# Fitting an antibody to a charged surface of a MerR family regulator

The site on the MerR family transcriptional regulator of *Aneurinibacillus aneurinilyticus* posed a mixed chemical problem. It presented positively charged side chains, a patch of hydrocarbon, and a glutamine able to donate and accept hydrogen bonds. An antibody Fv had to meet all of these in a single orientation, while paying for the water stripped from each polar group it buried.

Target sequence: MHTYTAKQITDILQSEGQNINLRTVRYCTQIGILPPLELVGNKRVYTDHHLYYIRAVLTLAKTGESLASIQEKLQSLSLEAIKKISEQMPLYHSERVLENQTHKISED

Starting Fv: VH: EVQLVESGGGLVQPGGSLRLSCAASGFSVSDFLIHWVRQSPGKGLEWVARIFLKIRKTRYADSVKGRFTISADTSKNTAYLQMNSLRAEDTAIYYCSRLNTPDELGLAYWGQGTLVTVSS VL: DIQMTQSPILLSASVGDRVTITCRASQDIDDELAWYQQRTNGSPRLLIYSADSLASGVPSRFSGSRSGTDFTLTISSLQPEDIADYYCQQYENQPYTFGAGTKVEIK

Co-folded model of the target and the binder:
Amino acid sequence: MHTYTAKQITDILQSEGQNINLRTVRYCTQIGILPPLELVGNKRVYTDHHLYYIRAVLTLAKTGESLASIQEKLQSLSLEAIKKISEQMPLYHSERVLENQTHKISED
Amino acid sequence: EVQLVESGGGLVQPGGSLRLSCAASGFSVSDFLIHWVRQSPGKGLEWVARIFLKIRKTRYADSVKGRFTISADTSKNTAYLQMNSLRAEDTAIYYCSRLNTPDELGLAYWGQGTLVTVSS
Amino acid sequence: DIQMTQSPILLSASVGDRVTITCRASQDIDDELAWYQQRTNGSPRLLIYSADSLASGVPSRFSGSRSGTDFTLTISSLQPEDIADYYCQQYENQPYTFGAGTKVEIK
């Protein structure tokens, strides 16, 4: 099981052609759609499992599924099933699809 | 205009309960992470809990886990902090807060705070 | 838990001075750090997020920087309205934790 920083996760996804930034990776973590980060020493880190989850979220978001629907699917699926969904990620990428499913507010 | 207004604070004895409310306007509470943060002279600013109602995910500080419950009601556009088994160290001003946008993860909006005093 | 050690506790400066407040994280928190201002009887106000990004509506005399686990808030030219307490906060990991604060006053 490899471990990653949020920056390393972002770099991997960008190298695979995803239009995603570090803030989006961190936002996915903060809202709780990913499994809990793992502890290594006193720092929480991402693992290969988190990478599968993020890829699956991005893949499902491209089909127009709501964030609530994506969460429901991920909760009901085995890690192996999530990994299979994650293997479809290169078909489509858009940071904007995921951001459009989260709420934006007016600027002050 | 984004606005958060806390209420429900007061004086309560140890072992007692209170429910704090965070009434939101200018946005839906279901669309944002809503945080509770408290401030006391002894411990300063301390994060307490957060909720993302859209996917029904909550998280708590260890000091309050099992005693406090965060929730939200979209029909009233209000978040809540149910505080049970209160202790003297829970005495603080309680703030609710949310981020500005998904791109800016700092806590940009804060209410005025509501005071909770736990005293014999 | 990640500890945030903030210094100084009290800072006295003149109007126009360059003011620097520091915050050290007990472990690597990347750039997931915010700075807040709190005036007497007020709520915290976000100044800086992501270590060096200026929040909306915050005057440009405020800036943030990072060197490893050491973070700095700078006020380039102190103004009377900048009298306040200032706090750093990490949000890399839960529980989110705050520095103990720096009181800034005009001498």

Every structure and binding effect described here was predicted by computation, not measured. Residues are numbered sequentially along each chain, without an antibody numbering scheme. Antibody residues are marked heavy-chain or light-chain, and all others belong to the target.

In the starting model, heavy-chain L33, F52 and I55 covered the nonpolar patch around I31 and L67. Light-chain acids paired with R26 and K43, and both chains formed hydrogen bonds to Q30. Each mutant was made from, and compared with, the best design so far, called the current lead.

## Heavy-chain P to V at position 102

Changing P to V at position 102, in CDR-H3, was predicted to be harmless but brought no gain. The proline had rested against Y27, whereas the valine only grazed R23. That ring contact therefore seemed dispensable, and the starting design remained the current lead.

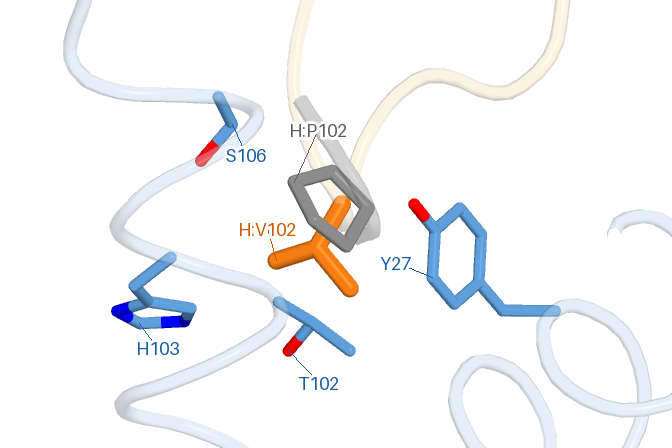
Heavy-chain P to V at position 102, with the old side chain in gray, the new one in orange, and target residues, including Y27 and H103, in blue. These views use one predicted model apiece and draw its polar contacts as dashes; the text follows the consensus of the predictions, so the two can differ.

## Heavy-chain L to P at position 99

The mutation of L to P at position 99 was predicted to strengthen binding greatly, and this mutant became the current lead. The leucine had only brushed Y27, and the proline made no lasting target contact, but the antibody shifted on the target. Heavy-chain D103 replaced heavy-chain P102 against Y27, heavy-chain L105 settled on Q30, and the backbone of light-chain E92 gained a hydrogen bond to Q30. Proline restricts backbone rotation, so it probably acted by reshaping CDR-H3.

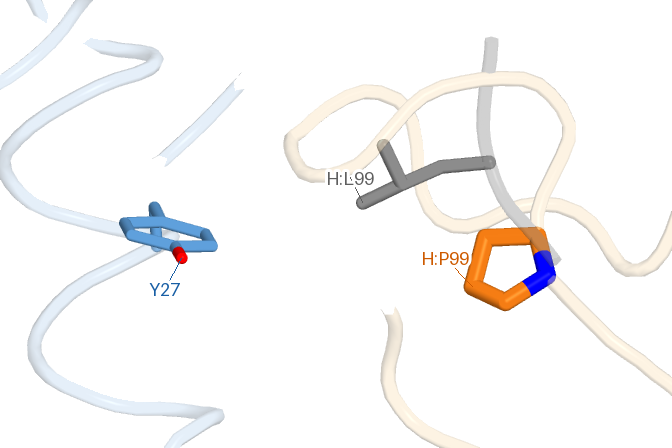
Heavy-chain L to P at position 99, shown with target Y27.

## Heavy-chain L to F at position 33

In CDR-H1, changing L to F at position 33 was predicted to be very harmful. The leucine had lain against I31, but with phenylalanine the antibody could not be placed reliably on the target. The larger, rigid ring may not have fitted the space.

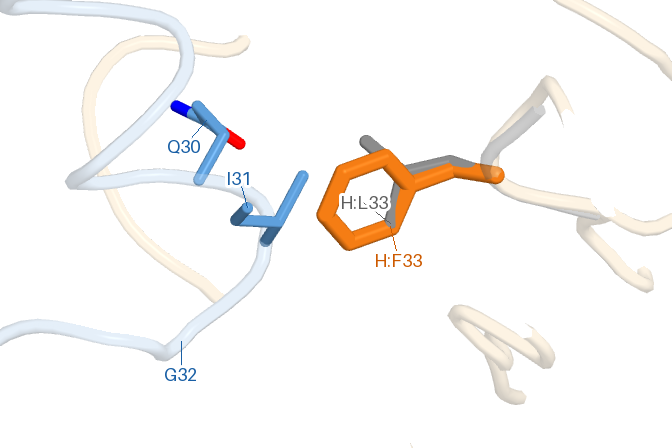
Heavy-chain L to F at position 33, overlaid on the earlier pose beside target Q30, I31 and G32.

## Heavy-chain L to I at position 105

Binding was predicted to weaken sharply on changing L to I at position 105. This CDR-H3 leucine had pressed against Q30, and the mutant yielded no trustworthy complex. The two residues are isomers, so shape was the likely cause: isoleucine branches nearer the backbone, which alters both its reach and its preferred conformations.

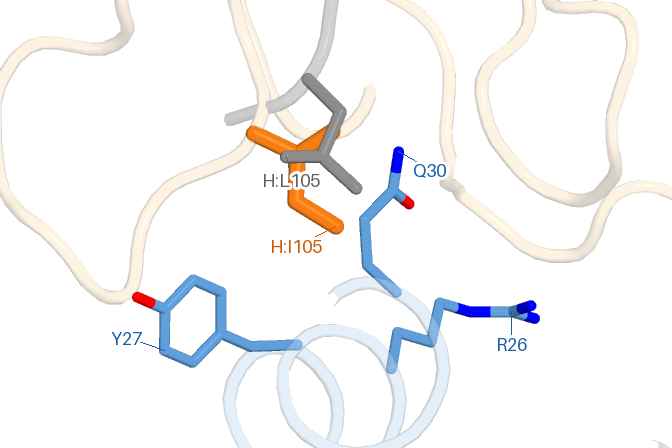
Heavy-chain L to I at position 105, with target R26, Y27 and Q30.

## Heavy-chain K to E at position 54

The charge reversal of K to E at position 54, in CDR-H2, was predicted to be helpful, and it joined heavy-chain P99 in the current lead. The lysine had leaned on L67 and formed a salt bridge with D108. Glutamate kept the L67 contact and gave up the bridge, while heavy-chain P102 returned to Y27. An acid may have suited this generally basic site well enough to outweigh the lost ion pair.

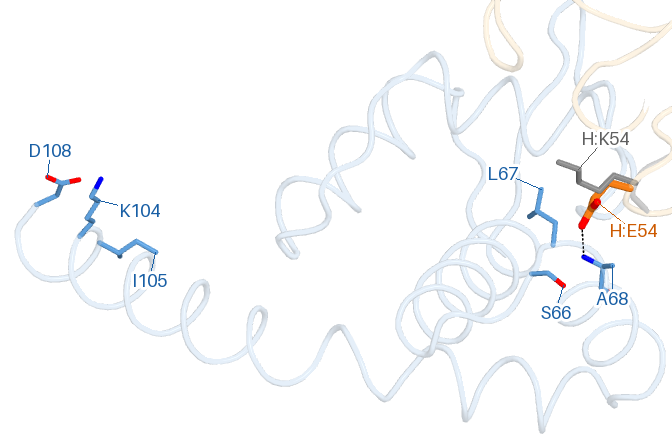
Heavy-chain K to E at position 54, with target residues including S66, L67, K104 and D108.

## Light-chain Q to R at position 94

Mutating Q to R at position 94, in CDR-L3, was predicted to weaken binding severely. The glutamine had hydrogen-bonded to both the backbone and side chain of Q30, whereas arginine found no stable partner. The pose moved, separating heavy-chain T101 from R23, loosening light-chain D28 against K43, and breaking the backbone bond from light-chain E92 to Q30. A longer, cationic side chain apparently could not stand in for the amide.

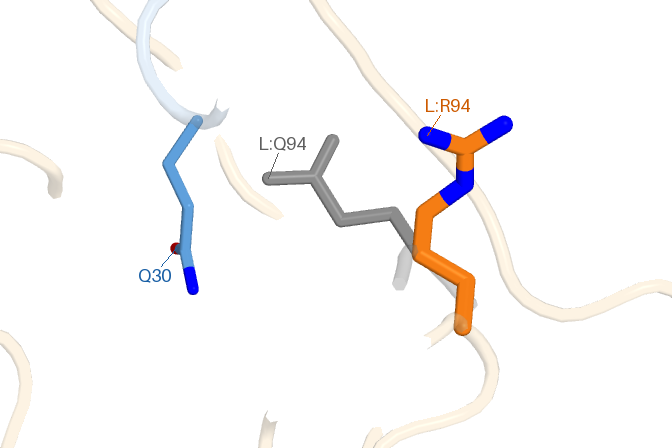
Light-chain Q to R at position 94, beside target Q30.

## Heavy-chain F to M at position 52

The change of F to M at position 52 was predicted to be highly harmful. The CDR-H2 phenylalanine had spanned I31 and L67, and without it no dependable binding orientation emerged. Methionine is also hydrophobic, which suggested that the patch needed the broad, rigid face of the ring.

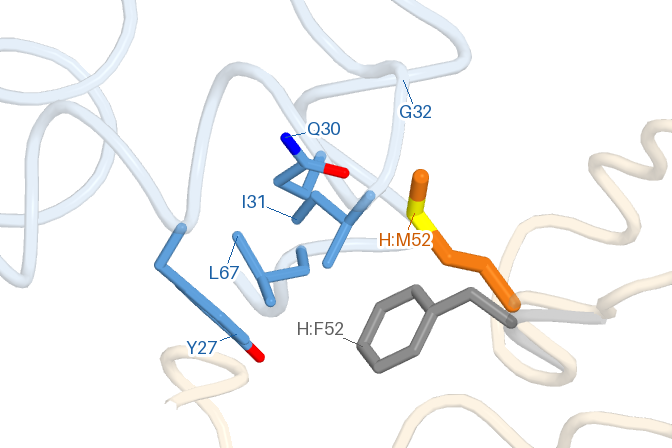
Heavy-chain F to M at position 52, superimposed on the earlier pose near target residues including I31 and L67.

## Light-chain D to S at position 28

In CDR-L1, changing D to S at position 28 was predicted to weaken binding. The aspartate had lain along K43, formed a salt bridge with it, and shared a backbone hydrogen bond with N42. Serine held none of these, and light-chain Q94 also lost its bond to the Q30 backbone. The ion pair may have kept the loop close enough for the backbones to meet.

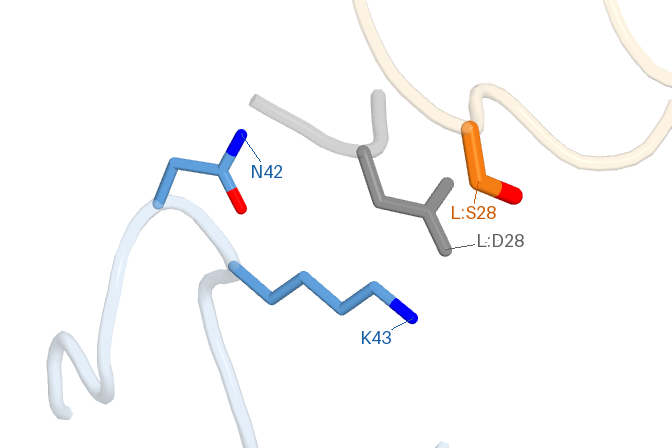
Light-chain D to S at position 28, with target N42 and K43.

## Light-chain Y to F at position 91

Removing a hydroxyl, by changing Y to F at position 91, was predicted to weaken binding greatly. The tyrosine had bonded to Q30 through its backbone, while phenylalanine scarcely reached that residue. Light-chain E92 and Q94 each lost a hydrogen bond to Q30, and heavy-chain T101 lost its bond to R23. A new bond from light-chain Q27 to the N42 backbone did not compensate. Because the original contact had not used the hydroxyl, that group perhaps supported the shape of CDR-L3 from within the antibody.

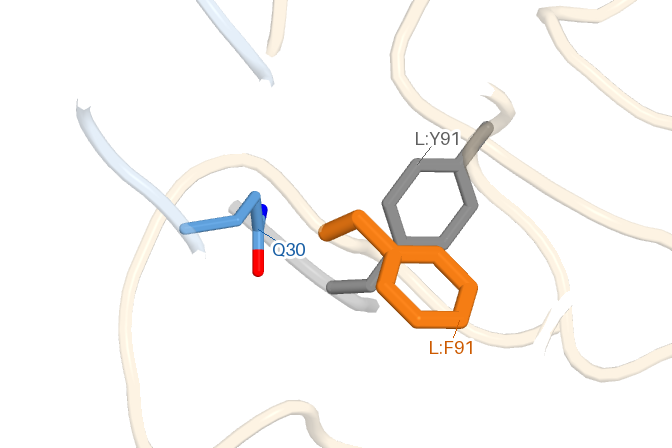
Light-chain Y to F at position 91, beside target Q30.

## Heavy-chain E to D at position 54

Shortening E to D at position 54 was predicted to leave binding about the same, so the current lead kept glutamate. Aspartate only skimmed L67 and A68, and heavy-chain F52 also drew away from L67. This tolerance fitted the idea that charge mattered more here than close packing.

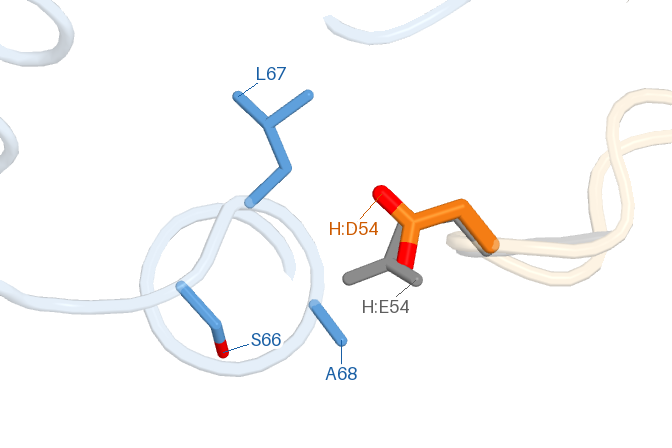
Heavy-chain E to D at position 54, with target S66, L67 and A68.

## Heavy-chain E to Y at position 104

The mutation of E to Y at position 104, in CDR-H3, was predicted to be neutral and was not carried forward. A salt bridge to R23 gave way to a glancing contact, and heavy-chain T101 lost its hydrogen bond to the same arginine. Polar contacts often gain little more than they cost in desolvation, which may have been true of these.

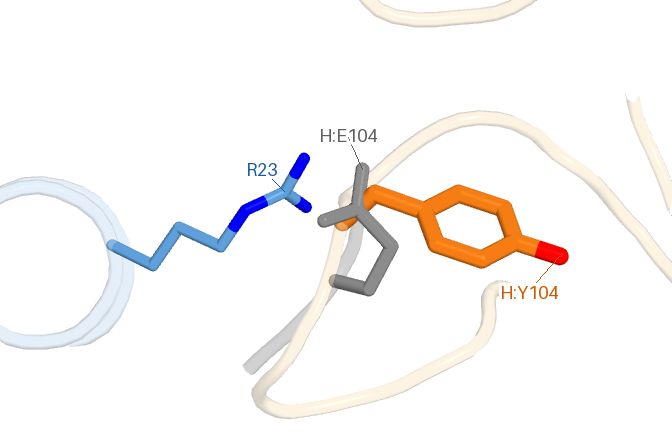
Heavy-chain E to Y at position 104, beside target R23.

## Heavy-chain G to D at position 106

Changing G to D at position 106 was predicted to make little difference, and the current lead stood. Neither residue engaged the target steadily. Heavy-chain L105 gained contact with R26, but heavy-chain T101 parted from R23, heavy-chain P102 from Y27, and light-chain Q94 from the Q30 backbone. Added negative charge was apparently not enough to help at this CDR-H3 position.

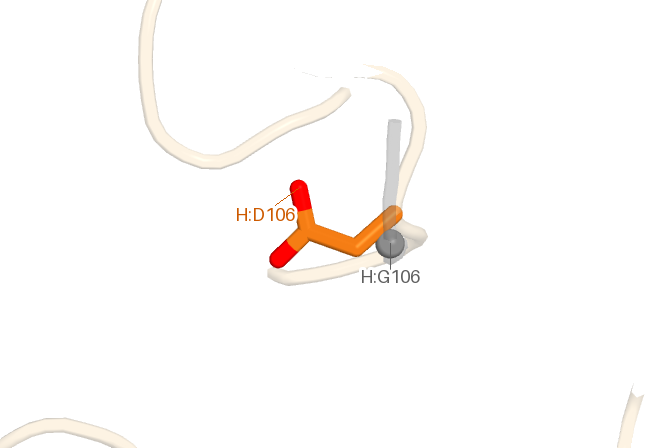
Heavy-chain G to D at position 106, with no target residue near enough to draw.

## Heavy-chain L to P at position 33

Mutating L to P at position 33 was predicted to be severely harmful. The leucine had covered I31, and the mutant had no reliable pose in which to examine contacts. Proline reaches less far and lacks a backbone NH, so it could have disturbed both the packing and the local fold.

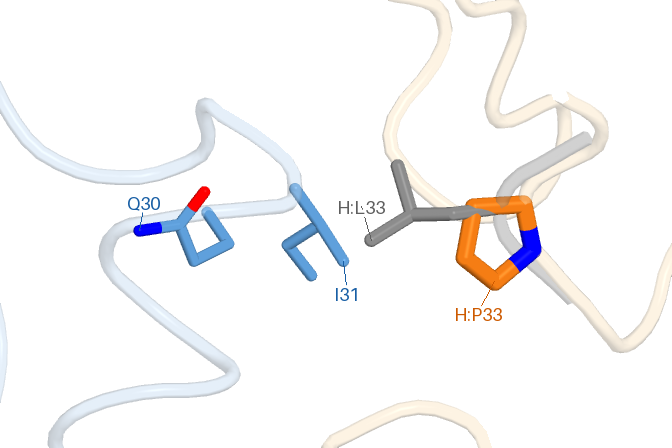
Heavy-chain L to P at position 33, overlaid on the earlier pose with target Q30 and I31.

## Heavy-chain L to N at position 33

The change of L to N at position 33 was predicted to weaken binding drastically, again leaving the complex ill defined. Asparagine resembles leucine in outline but would offer a polar amide to the hydrocarbon of I31. Taken with phenylalanine and proline, it suggested that this position needed both the shape and the nonpolar character of leucine.

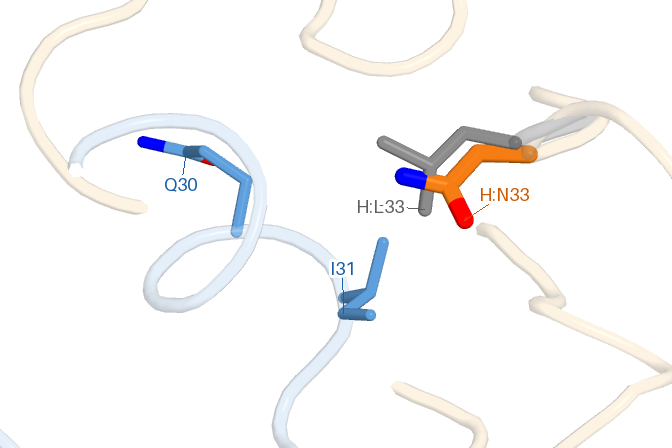
Heavy-chain L to N at position 33, placed on the earlier pose beside target Q30 and I31.

## Light-chain E to S at position 92

In CDR-L3, changing E to S at position 92 was predicted to be harmful. The glutamate had run alongside R44 in a salt bridge while its backbone bonded to Q30. Serine retained only a faint touch on Q30. As at light-chain position 28, removing an acid also cost a backbone bond, perhaps because the ion pair had positioned the loop.

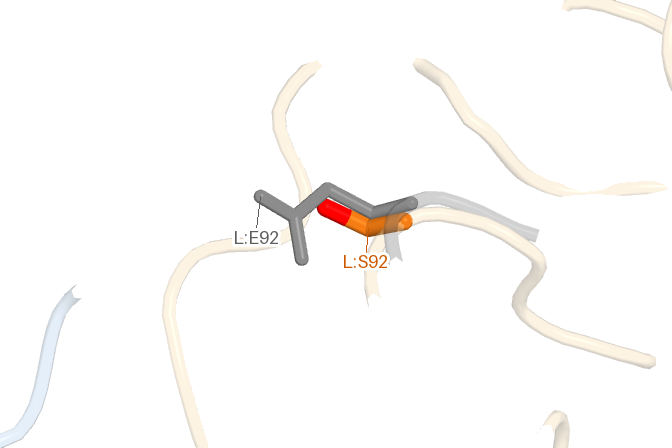
Light-chain E to S at position 92, with the old binder laid onto the new pose and no target residue close enough to draw.

## The resulting design and the preferences of the site

The best design carried two heavy-chain mutations, L to P at position 99 and K to E at position 54. It was predicted to bind far better than the starting Fv, although its interface was modelled with only moderate confidence.

Final Fv: VH: EVQLVESGGGLVQPGGSLRLSCAASGFSVSDFLIHWVRQSPGKGLEWVARIFLEIRKTRYADSVKGRFTISADTSKNTAYLQMNSLRAEDTAIYYCSRPNTPDELGLAYWGQGTLVTVSS VL: DIQMTQSPILLSASVGDRVTITCRASQDIDDELAWYQQRTNGSPRLLIYSADSLASGVPSRFSGSRSGTDFTLTISSLQPEDIADYYCQQYENQPYTFGAGTKVEIK

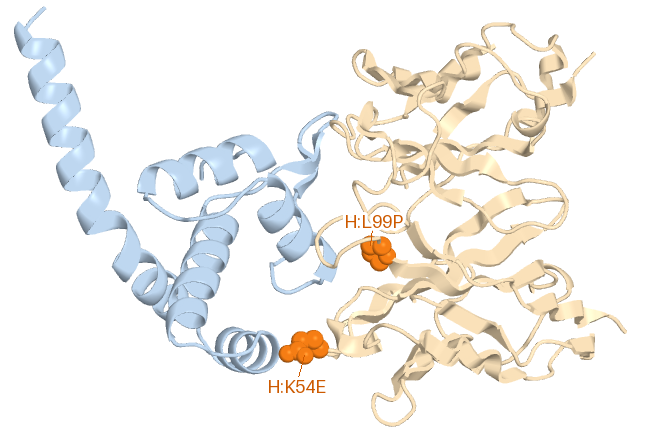
The whole final complex, with the target in pale blue, the antibody in pale orange, and the side chains changed from the start as orange spheres.

The predictions favored a binder organized around Q30, with hydrogen bonds from light-chain Y91, E92, Q94 and Y96 and heavy-chain R50, and with heavy-chain L105 as a nonpolar cover. On the patch around I31 and L67, they favored leucine at heavy-chain position 33 and an aromatic ring at heavy-chain position 52, beside the untested heavy-chain I55. Acids were preferred at light-chain positions 28 and 92, facing K43 and R44, and either acid served at heavy-chain position 54. Light-chain D30, D31 and E32 paired with R26 but were never varied. Proline was favored at heavy-chain position 99, probably for loop shape, while heavy-chain positions 102, 104 and 106 each tolerated the replacement tried.

The predictions argued against altering the shape of the fitted hydrophobic residues, trimming the acids that faced K43 and R44, or disturbing the network around Q30, whether by introducing an arginine or by removing a single hydroxyl.